# Redesigning a minibinder against an MpsC domain protein

The target was a Na+-translocating membrane potential-generating system MpsC domain-containing protein from Candidatus Saccharibacteria, possibly just one domain of it. Its binding site combined a helical face with neighbouring loops, and the binder was a 71-residue miniprotein.

Target sequence: MPTFITPEVQAKRAANLKETEKRMEELRKNEVSRFFEEGISEFCEEVRKAAINEYLMKGKLPDEICIYDHDLLITSAVANNSECRKELLKELQSLEEKVRDVEFSYTESNPWVATTDPCIVVYFSNNQE

Starting binder: MSKKERRRLIRAFVRSLLQQLFETLERMRKRGKSVESMLEVLDEYKDIIFKTSKDPYFQYKWYEKFRHFAN

Predicted starting complex, target first:
């Protein structure tokens, strides 16, 4: 059966796809590494500053704090990796015992449409517990 | 200007470049331009984006679009 799409052409396409997926996987791993190496400390600093400012203004910690990710440290790779959230929570709790939980607010974005930057939401325990 | 402010300005610039790339590719697609022509535009933007920023997020977004057209 004559064909333009020979086994050799099929193999070249498969190799190109494999190389592209490899590079994309490496980039996703680099996004996660960047979050651990830079992101956690930067978010912890921003949370601390926001909490201190709230205390100075109101005399108490807030029930929750939202920190927008203007540096795009929260990507789909980070948001879908539970270890990223767990480690951020662990680090926040090491700095403030009243931190109860943290969530990532991430929406998969279409590059053609403007979207709100991602954020983290940090929840504090109240004194009624 | 602080390091953090400079980083954010570079990110805003690269984000704008990606937007321009994707809008250009969409216009070319609507006008029936060849895949080869669209891949040439992708390659031109790759050089600018990757030289301007080592941020893996932007490089990933470029590869994501390349994968769509190259395969």
């Amino acid at each position: 059966m004559p064909t333009f799409i020979t086994p050799e052409v099929q193999a070249k396409r498969a190799a190109n796809l494999k190389e592209t997926e490899k590079r994309m996987e490496e980039l996703r791993k680099n996004e996660v590494s960047r979050f651990f190496e830079e992101g956690i400390s930067e978010f912890c600093e921003e949370v601390r500053k926001a909490a201190i400012n709230e205390y100075l203004m109101k005399g108490k910690l807030p029930d929750e704090i939202c920190i927008y990710d203007h540096d795009l440290l929260i990507t789909s790779a980070v948001a879908n990796n539970s270890e990223c959230r767990k480690e951020l929570l662990k680090e926040l709790q090491s700095l403030e015992e009243k931190v109860r939980d943290v969530e990532f607010s991430y929406t998969e974005s279409n590059p053609w449409v403007a979207t709100t930057d991602p954020c983290i939401v940090v929840y504090f325990s109240n004194n009624q517990e | 200007m602080s390091k953090k402010e400079r980083r954010r300005l570079i990110r805003a610039f690269v984000r704008s470049l990606l937007q321009q790339l994707f809008e250009t590719l969409e216009r070319m697609r609507k006008r029936g331009k060849s895949v080869e022509s669209m891949l040439e535009v992708l390659d031109e933007y790759k050089d600018i984006i990757f030289k301007t920023s080592k941020d893996p997020y932007f490089q990933y977004k470029w590869y994501e679009k390349f994968r769509h057209f190259a395969n």

Initially, binder helix 3 lay against target Met24, Leu27 and Leu72, while basic residues on helix 1 paired with target acids, including Asp71 and Asp117. All structures and outcomes described here were computed, not measured.

## Lys46Thr

Lys46Thr was strongly disfavored by the calculation relative to the starting design. Binder Lys46, on helix 2, had no persistent target contact, yet the mutant could not be placed reliably. The contacts offered no explanation, although β-branched threonine may have weakened the helix.

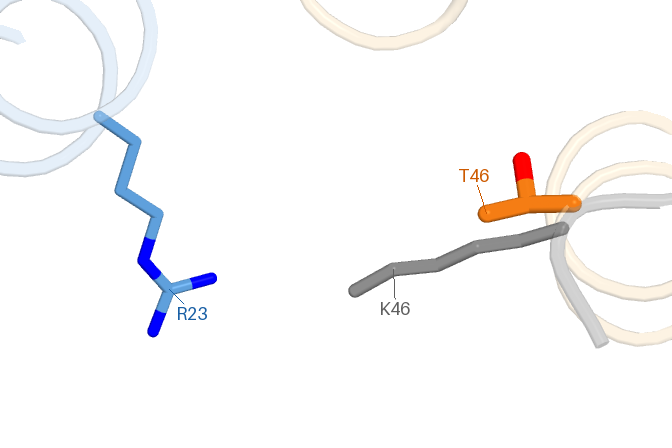
Lys46Thr overlaid on the earlier design's pose near target Arg23, with the old side chain gray, the new one orange and target residues blue. These views use one predicted model apiece and draw its polar contacts as dashes; only those that persist from model to model count as bonds in the text.

## Phe66Lys

Phe66Lys outperformed the starting design in silico and became the current lead. Both side chains at this helix 3 position only grazed target Thr20, and elsewhere some packing against target Asp71 and Pro111 disappeared. No new contact explained the gain; perhaps lysine suited a partly exposed position better.

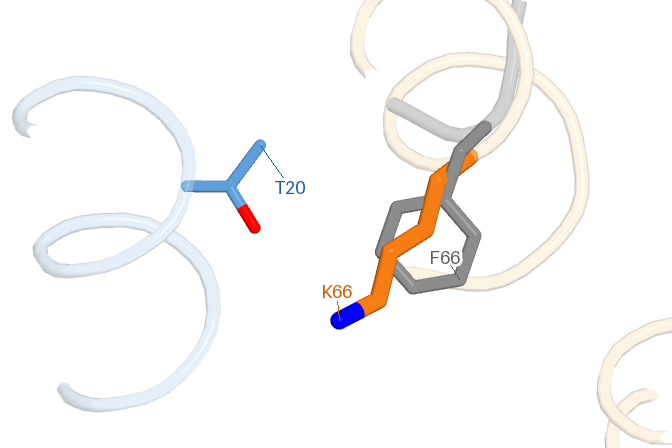
Phe66Lys beside target Thr20.

## Gln19Met

Gln19Met was predicted to be very harmful. Binder Gln19, on helix 1, had only brushed target Pro111 and Trp112, but methionine left the complex without a dependable arrangement. Such light contact did not account for so large an effect.

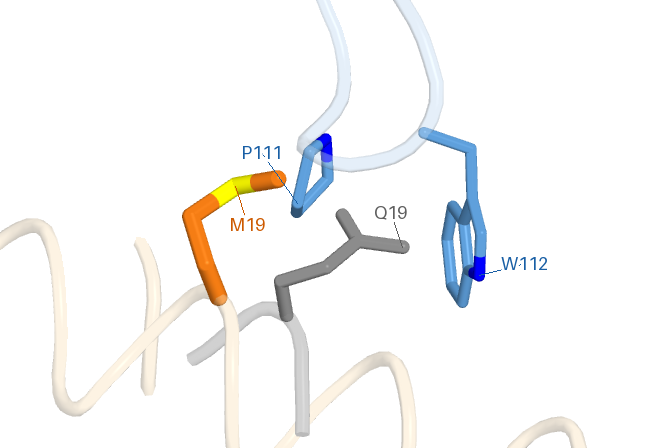
Gln19Met with target Pro111 and Trp112.

## Asn71Leu

Asn71Leu was predicted to be harmless but no improvement, and was not kept. The binder's terminal asparagine had rested on target Leu17. Leucine also reached target Asn16 and Thr20 and made a backbone hydrogen bond to Arg13, so broader contact at this end did not ensure a better design.

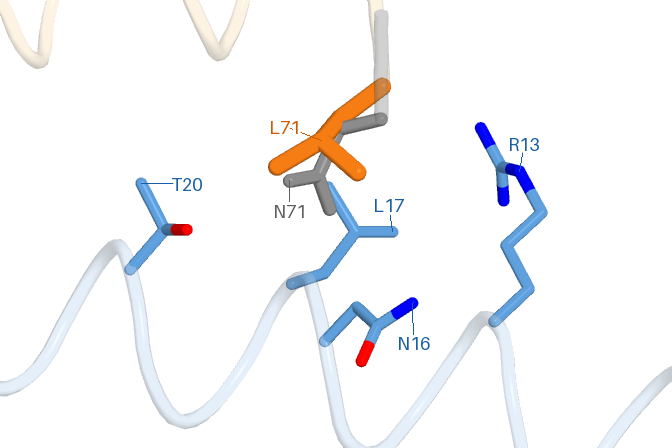
Asn71Leu among target Arg13, Asn16, Leu17 and Thr20.

## Tyr60Arg

The calculation favored Tyr60Arg, which joined Phe66Lys in the current lead. On helix 3, arginine preserved tyrosine's packing against target Met24, Leu27 and Arg28, while adding a salt bridge to target Glu31 and a hydrogen bond to Ser76. Its aliphatic stem probably stood in for the ring, with the new polar contacts outweighing repulsion from target Arg28.

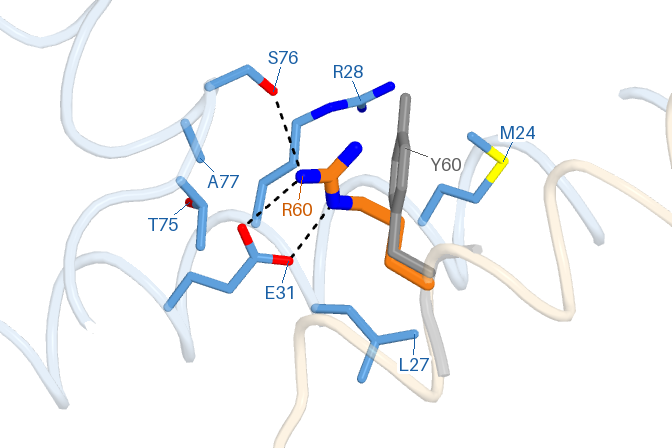
Tyr60Arg with target Met24, Leu27, Arg28, Glu31 and Ser76.

## Lys61Trp

Lys61Trp came out level with the current lead in silico and was set aside. This helix 3 change exchanged a salt bridge to target Glu108 for packing along the target loop from Ser109 to Trp112, while binder Arg11 lost contact with target Leu72. The gains and losses may have cancelled.

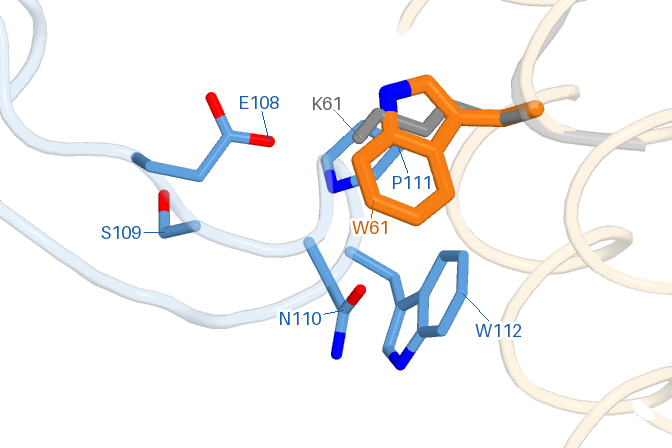
Lys61Trp beside target Glu108 through Trp112.

## Tyr57Gln

Tyr57Gln underperformed the current lead by a wide margin in silico. The helix 3 tyrosine had nestled against target Glu31, Leu72 and Thr75. Glutamine still met Glu31 and Thr75, but traded the Leu72 packing for a hydrogen bond to that residue's backbone. Binder Arg11 and Arg60 also lost packing, though Arg8 gained some. A polar bond apparently could not replace an aromatic ring against leucine.

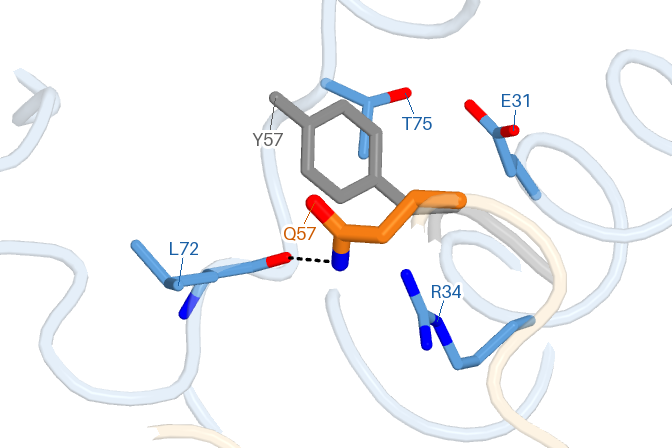
Tyr57Gln with target Glu31, Arg34, Leu72 and Thr75.

## Asn71Ser

Asn71Ser was disfavored by the calculation. Where asparagine had packed against target Leu17, serine only skimmed it and Arg13, although binder Lys61 gained contact with target Pro111 and Trp112. Since leucine had been tolerated, reach probably mattered more than polarity at the binder's terminus.

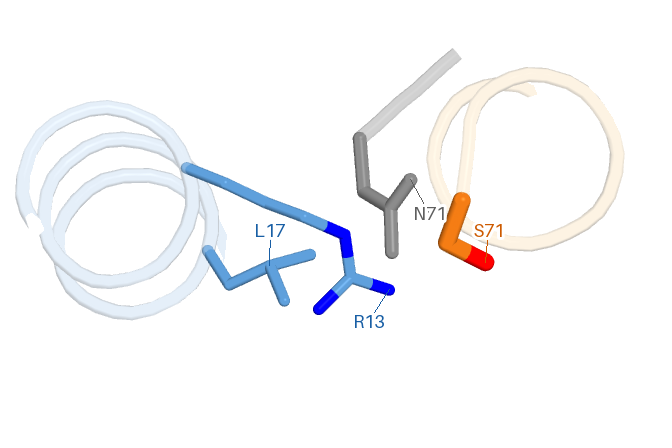
Asn71Ser near target Arg13 and Leu17.

## Asp55Met

Asp55Met was predicted to be harmful. In the binder loop before helix 3, aspartate had formed a salt bridge with target Arg34. Methionine leaned on target Leu72 instead, and binder Arg7 lost its bridge to target Asp71. The hydrophobic contact seemed a poor exchange for those charge pairs.

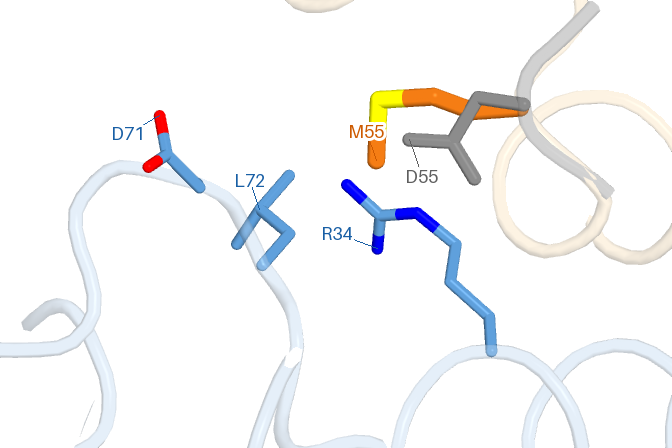
Asp55Met with target Arg34, Asp71 and Leu72.

## Glu64Gln

The Glu64Gln mutant underperformed in silico, even though both side chains reached from helix 3 to target Met24. Elsewhere, binder Arg11 came off target Leu72 and binder Arg8 settled against target Asp71. The local contacts left the result unexplained, but the negative charge may have helped balance a helix rich in basic residues.

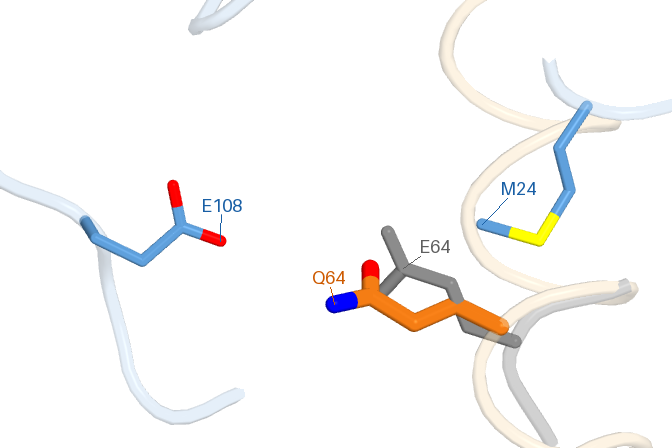
Glu64Gln near target Met24 and Glu108.

## Tyr63Gly

The calculation heavily disfavored Tyr63Gly. Binder Tyr63 had spanned Thr20, Arg23, Met24 and Leu27 on the target helix, and without it no convincing binding mode emerged. Glycine removed that broad surface and probably also loosened helix 3, two effects this mutant could not separate.

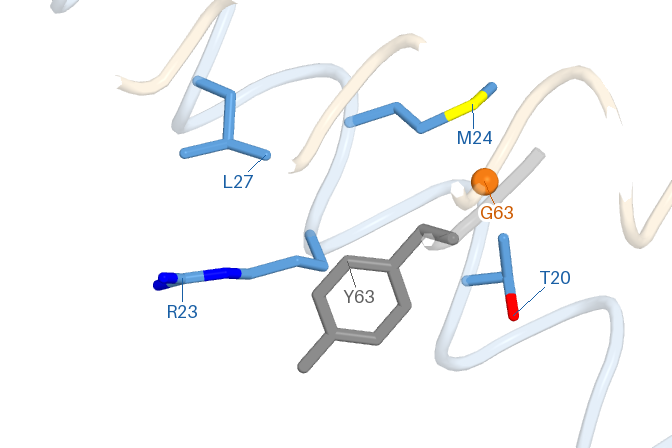
Tyr63Gly facing target Thr20, Arg23, Met24 and Leu27.

## Arg67Glu

Arg67Glu was neutral in the prediction and was not carried forward. Late in helix 3, arginine had paired with target Glu21 and touched Met24, but sat near the positive Arg28. Glutamate packed against target Leu17 and approached the negative Glu21. Each charge thus met a like-charged neighbour, which may explain the tolerance.

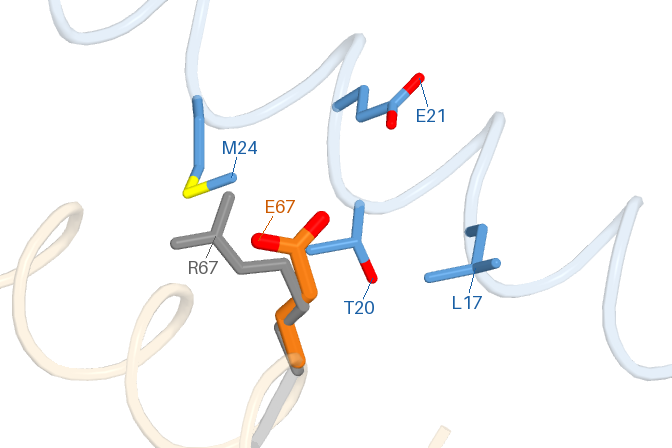
Arg67Glu with target Leu17, Thr20, Glu21 and Met24.

## Phe58Ser

Phe58Ser underperformed severely in silico. The helix 3 phenylalanine had lain against target Leu72, and the serine mutant had no well-defined position on the target. As with binder Tyr57, this suggested that the target leucine needed a large hydrophobic partner, though the ring may also have supported the binder's fold.

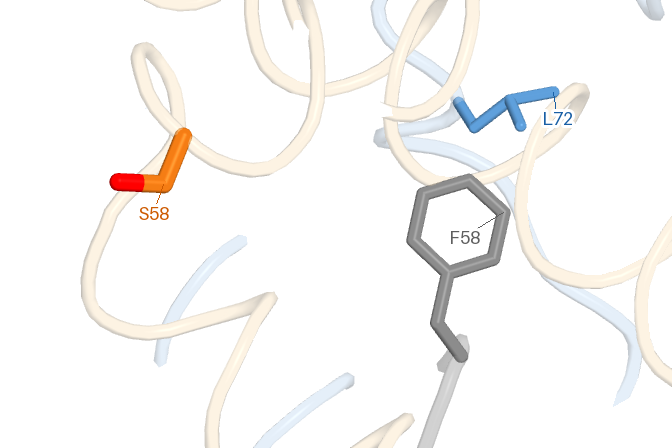
Phe58Ser overlaid on the earlier design's pose beside target Leu72.

## Leu39Gln

Leu39Gln was predicted to be helpful and was added to the current lead. Neither residue at this helix 2 position made lasting contact with the target, and the one interface difference was that binder Arg60 stopped packing against target Glu31 while keeping its salt bridge. The contacts did not explain the benefit, which may have arisen within the binder.

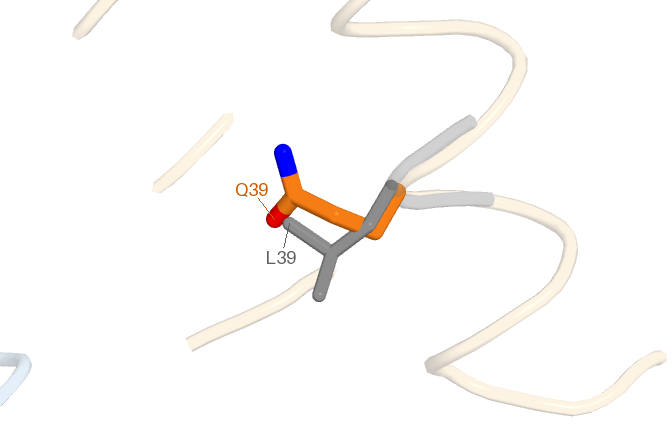
Leu39Gln, with no target residue close enough to draw.

## Arg60Pro

Arg60Pro was sharply disfavored by the calculation, and no trustworthy complex resulted. The change removed arginine's packing on the target helix along with its bonds to target Glu31 and Ser76. Proline also lacks a backbone amide hydrogen, so it probably distorted helix 3 where both tyrosine and arginine had fitted.

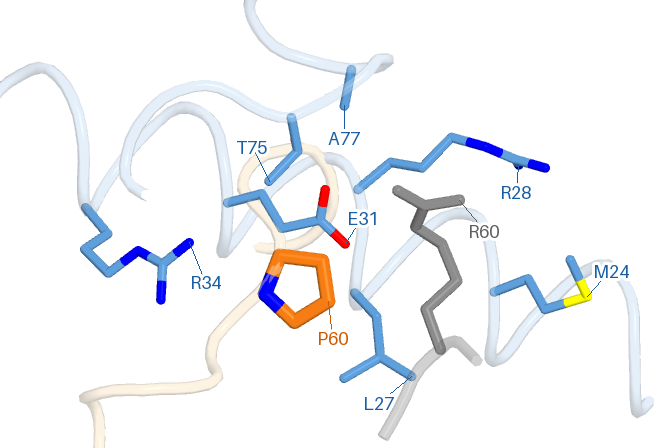
Arg60Pro overlaid on the earlier design's pose, near target Met24, Leu27, Arg28 and Glu31.

## Lys65Tyr

Lys65Tyr made little computed difference, and the current lead stood. Both side chains extended from helix 3 onto target Trp112, so an aromatic partner offered no evident advantage. Binder Arg11 and Arg60 gained contacts while Arg7, Arg8 and Asn71 lost some.

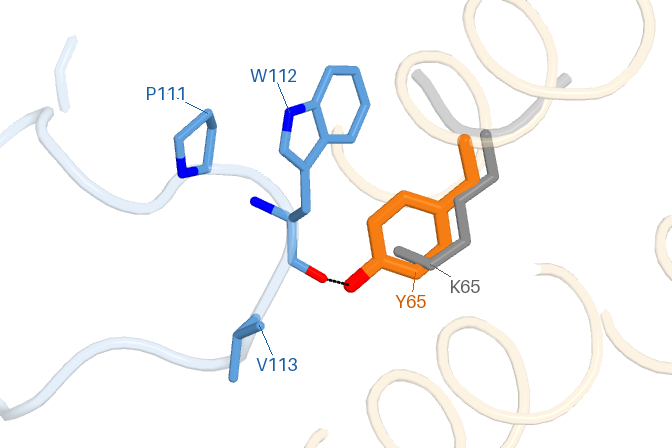
Lys65Tyr with target Pro111, Trp112 and Val113.

## Lys65Ile

Lys65Ile was predicted to be harmless, without gain, and was not adopted. Isoleucine retained the contact with target Trp112; binder Arg11 gained packing against target Asp71, and binder Asn71 lost its hydrogen bond to target Asn16. The nonpolar surfaces of lysine, tyrosine and isoleucine apparently served this tryptophan about equally.

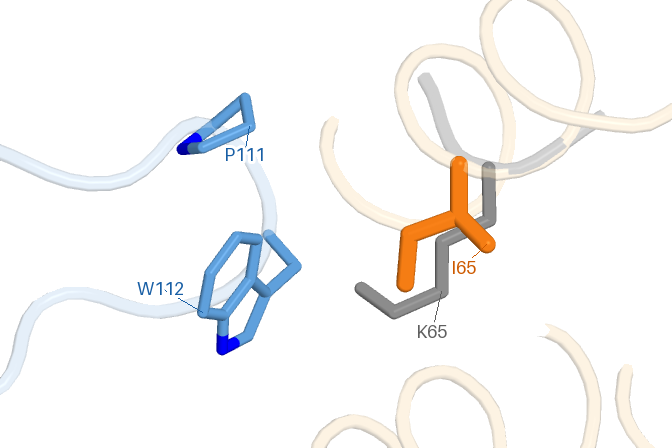
Lys65Ile beside target Pro111 and Trp112.

## Leu39Gln, Tyr60Arg and Phe66Lys together

The best design carried these three changes, far outperformed the start in silico and had a confidently predicted interface.

Final binder: MSKKERRRLIRAFVRSLLQQLFETLERMRKRGKSVESMQEVLDEYKDIIFKTSKDPYFQRKWYEKKRHFAN

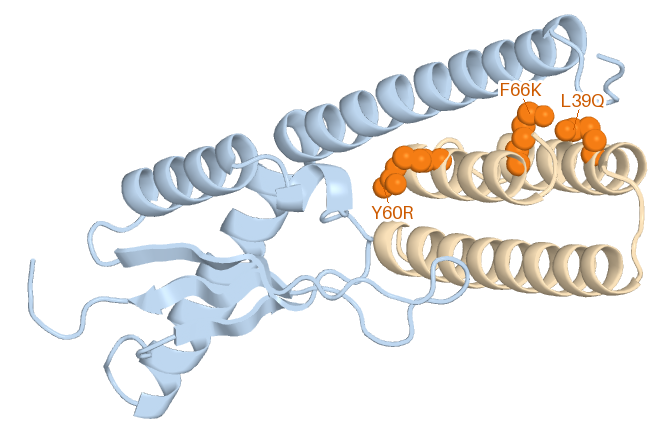
The final complex, with the target pale blue, the binder pale orange and the side chains from Leu39Gln, Tyr60Arg and Phe66Lys as orange spheres.

The predictions favored an interface carried by helix 3, with aromatic residues at binder positions 57 and 58 against target Leu72 and another at 63 across the target helix. They preferred arginine at binder position 60, combining packing with a bridge to target Glu31, and aspartate at 55 opposite target Arg34. Helix 1 arginines paired with target Asp71 and Asp117, though they were never varied.

On the binder, the calculation also favored Gln19, Gln39, Lys46, Glu64 and Lys66 over the alternatives tried, for reasons the contacts left open. Positions 61, 65 and 67 tolerated their substitutions, and 71 accepted leucine but not the shorter serine. Above all, the predictions argued against putting glycine or proline into the contact face of helix 3, or replacing the rings against target Leu72 with smaller polar side chains.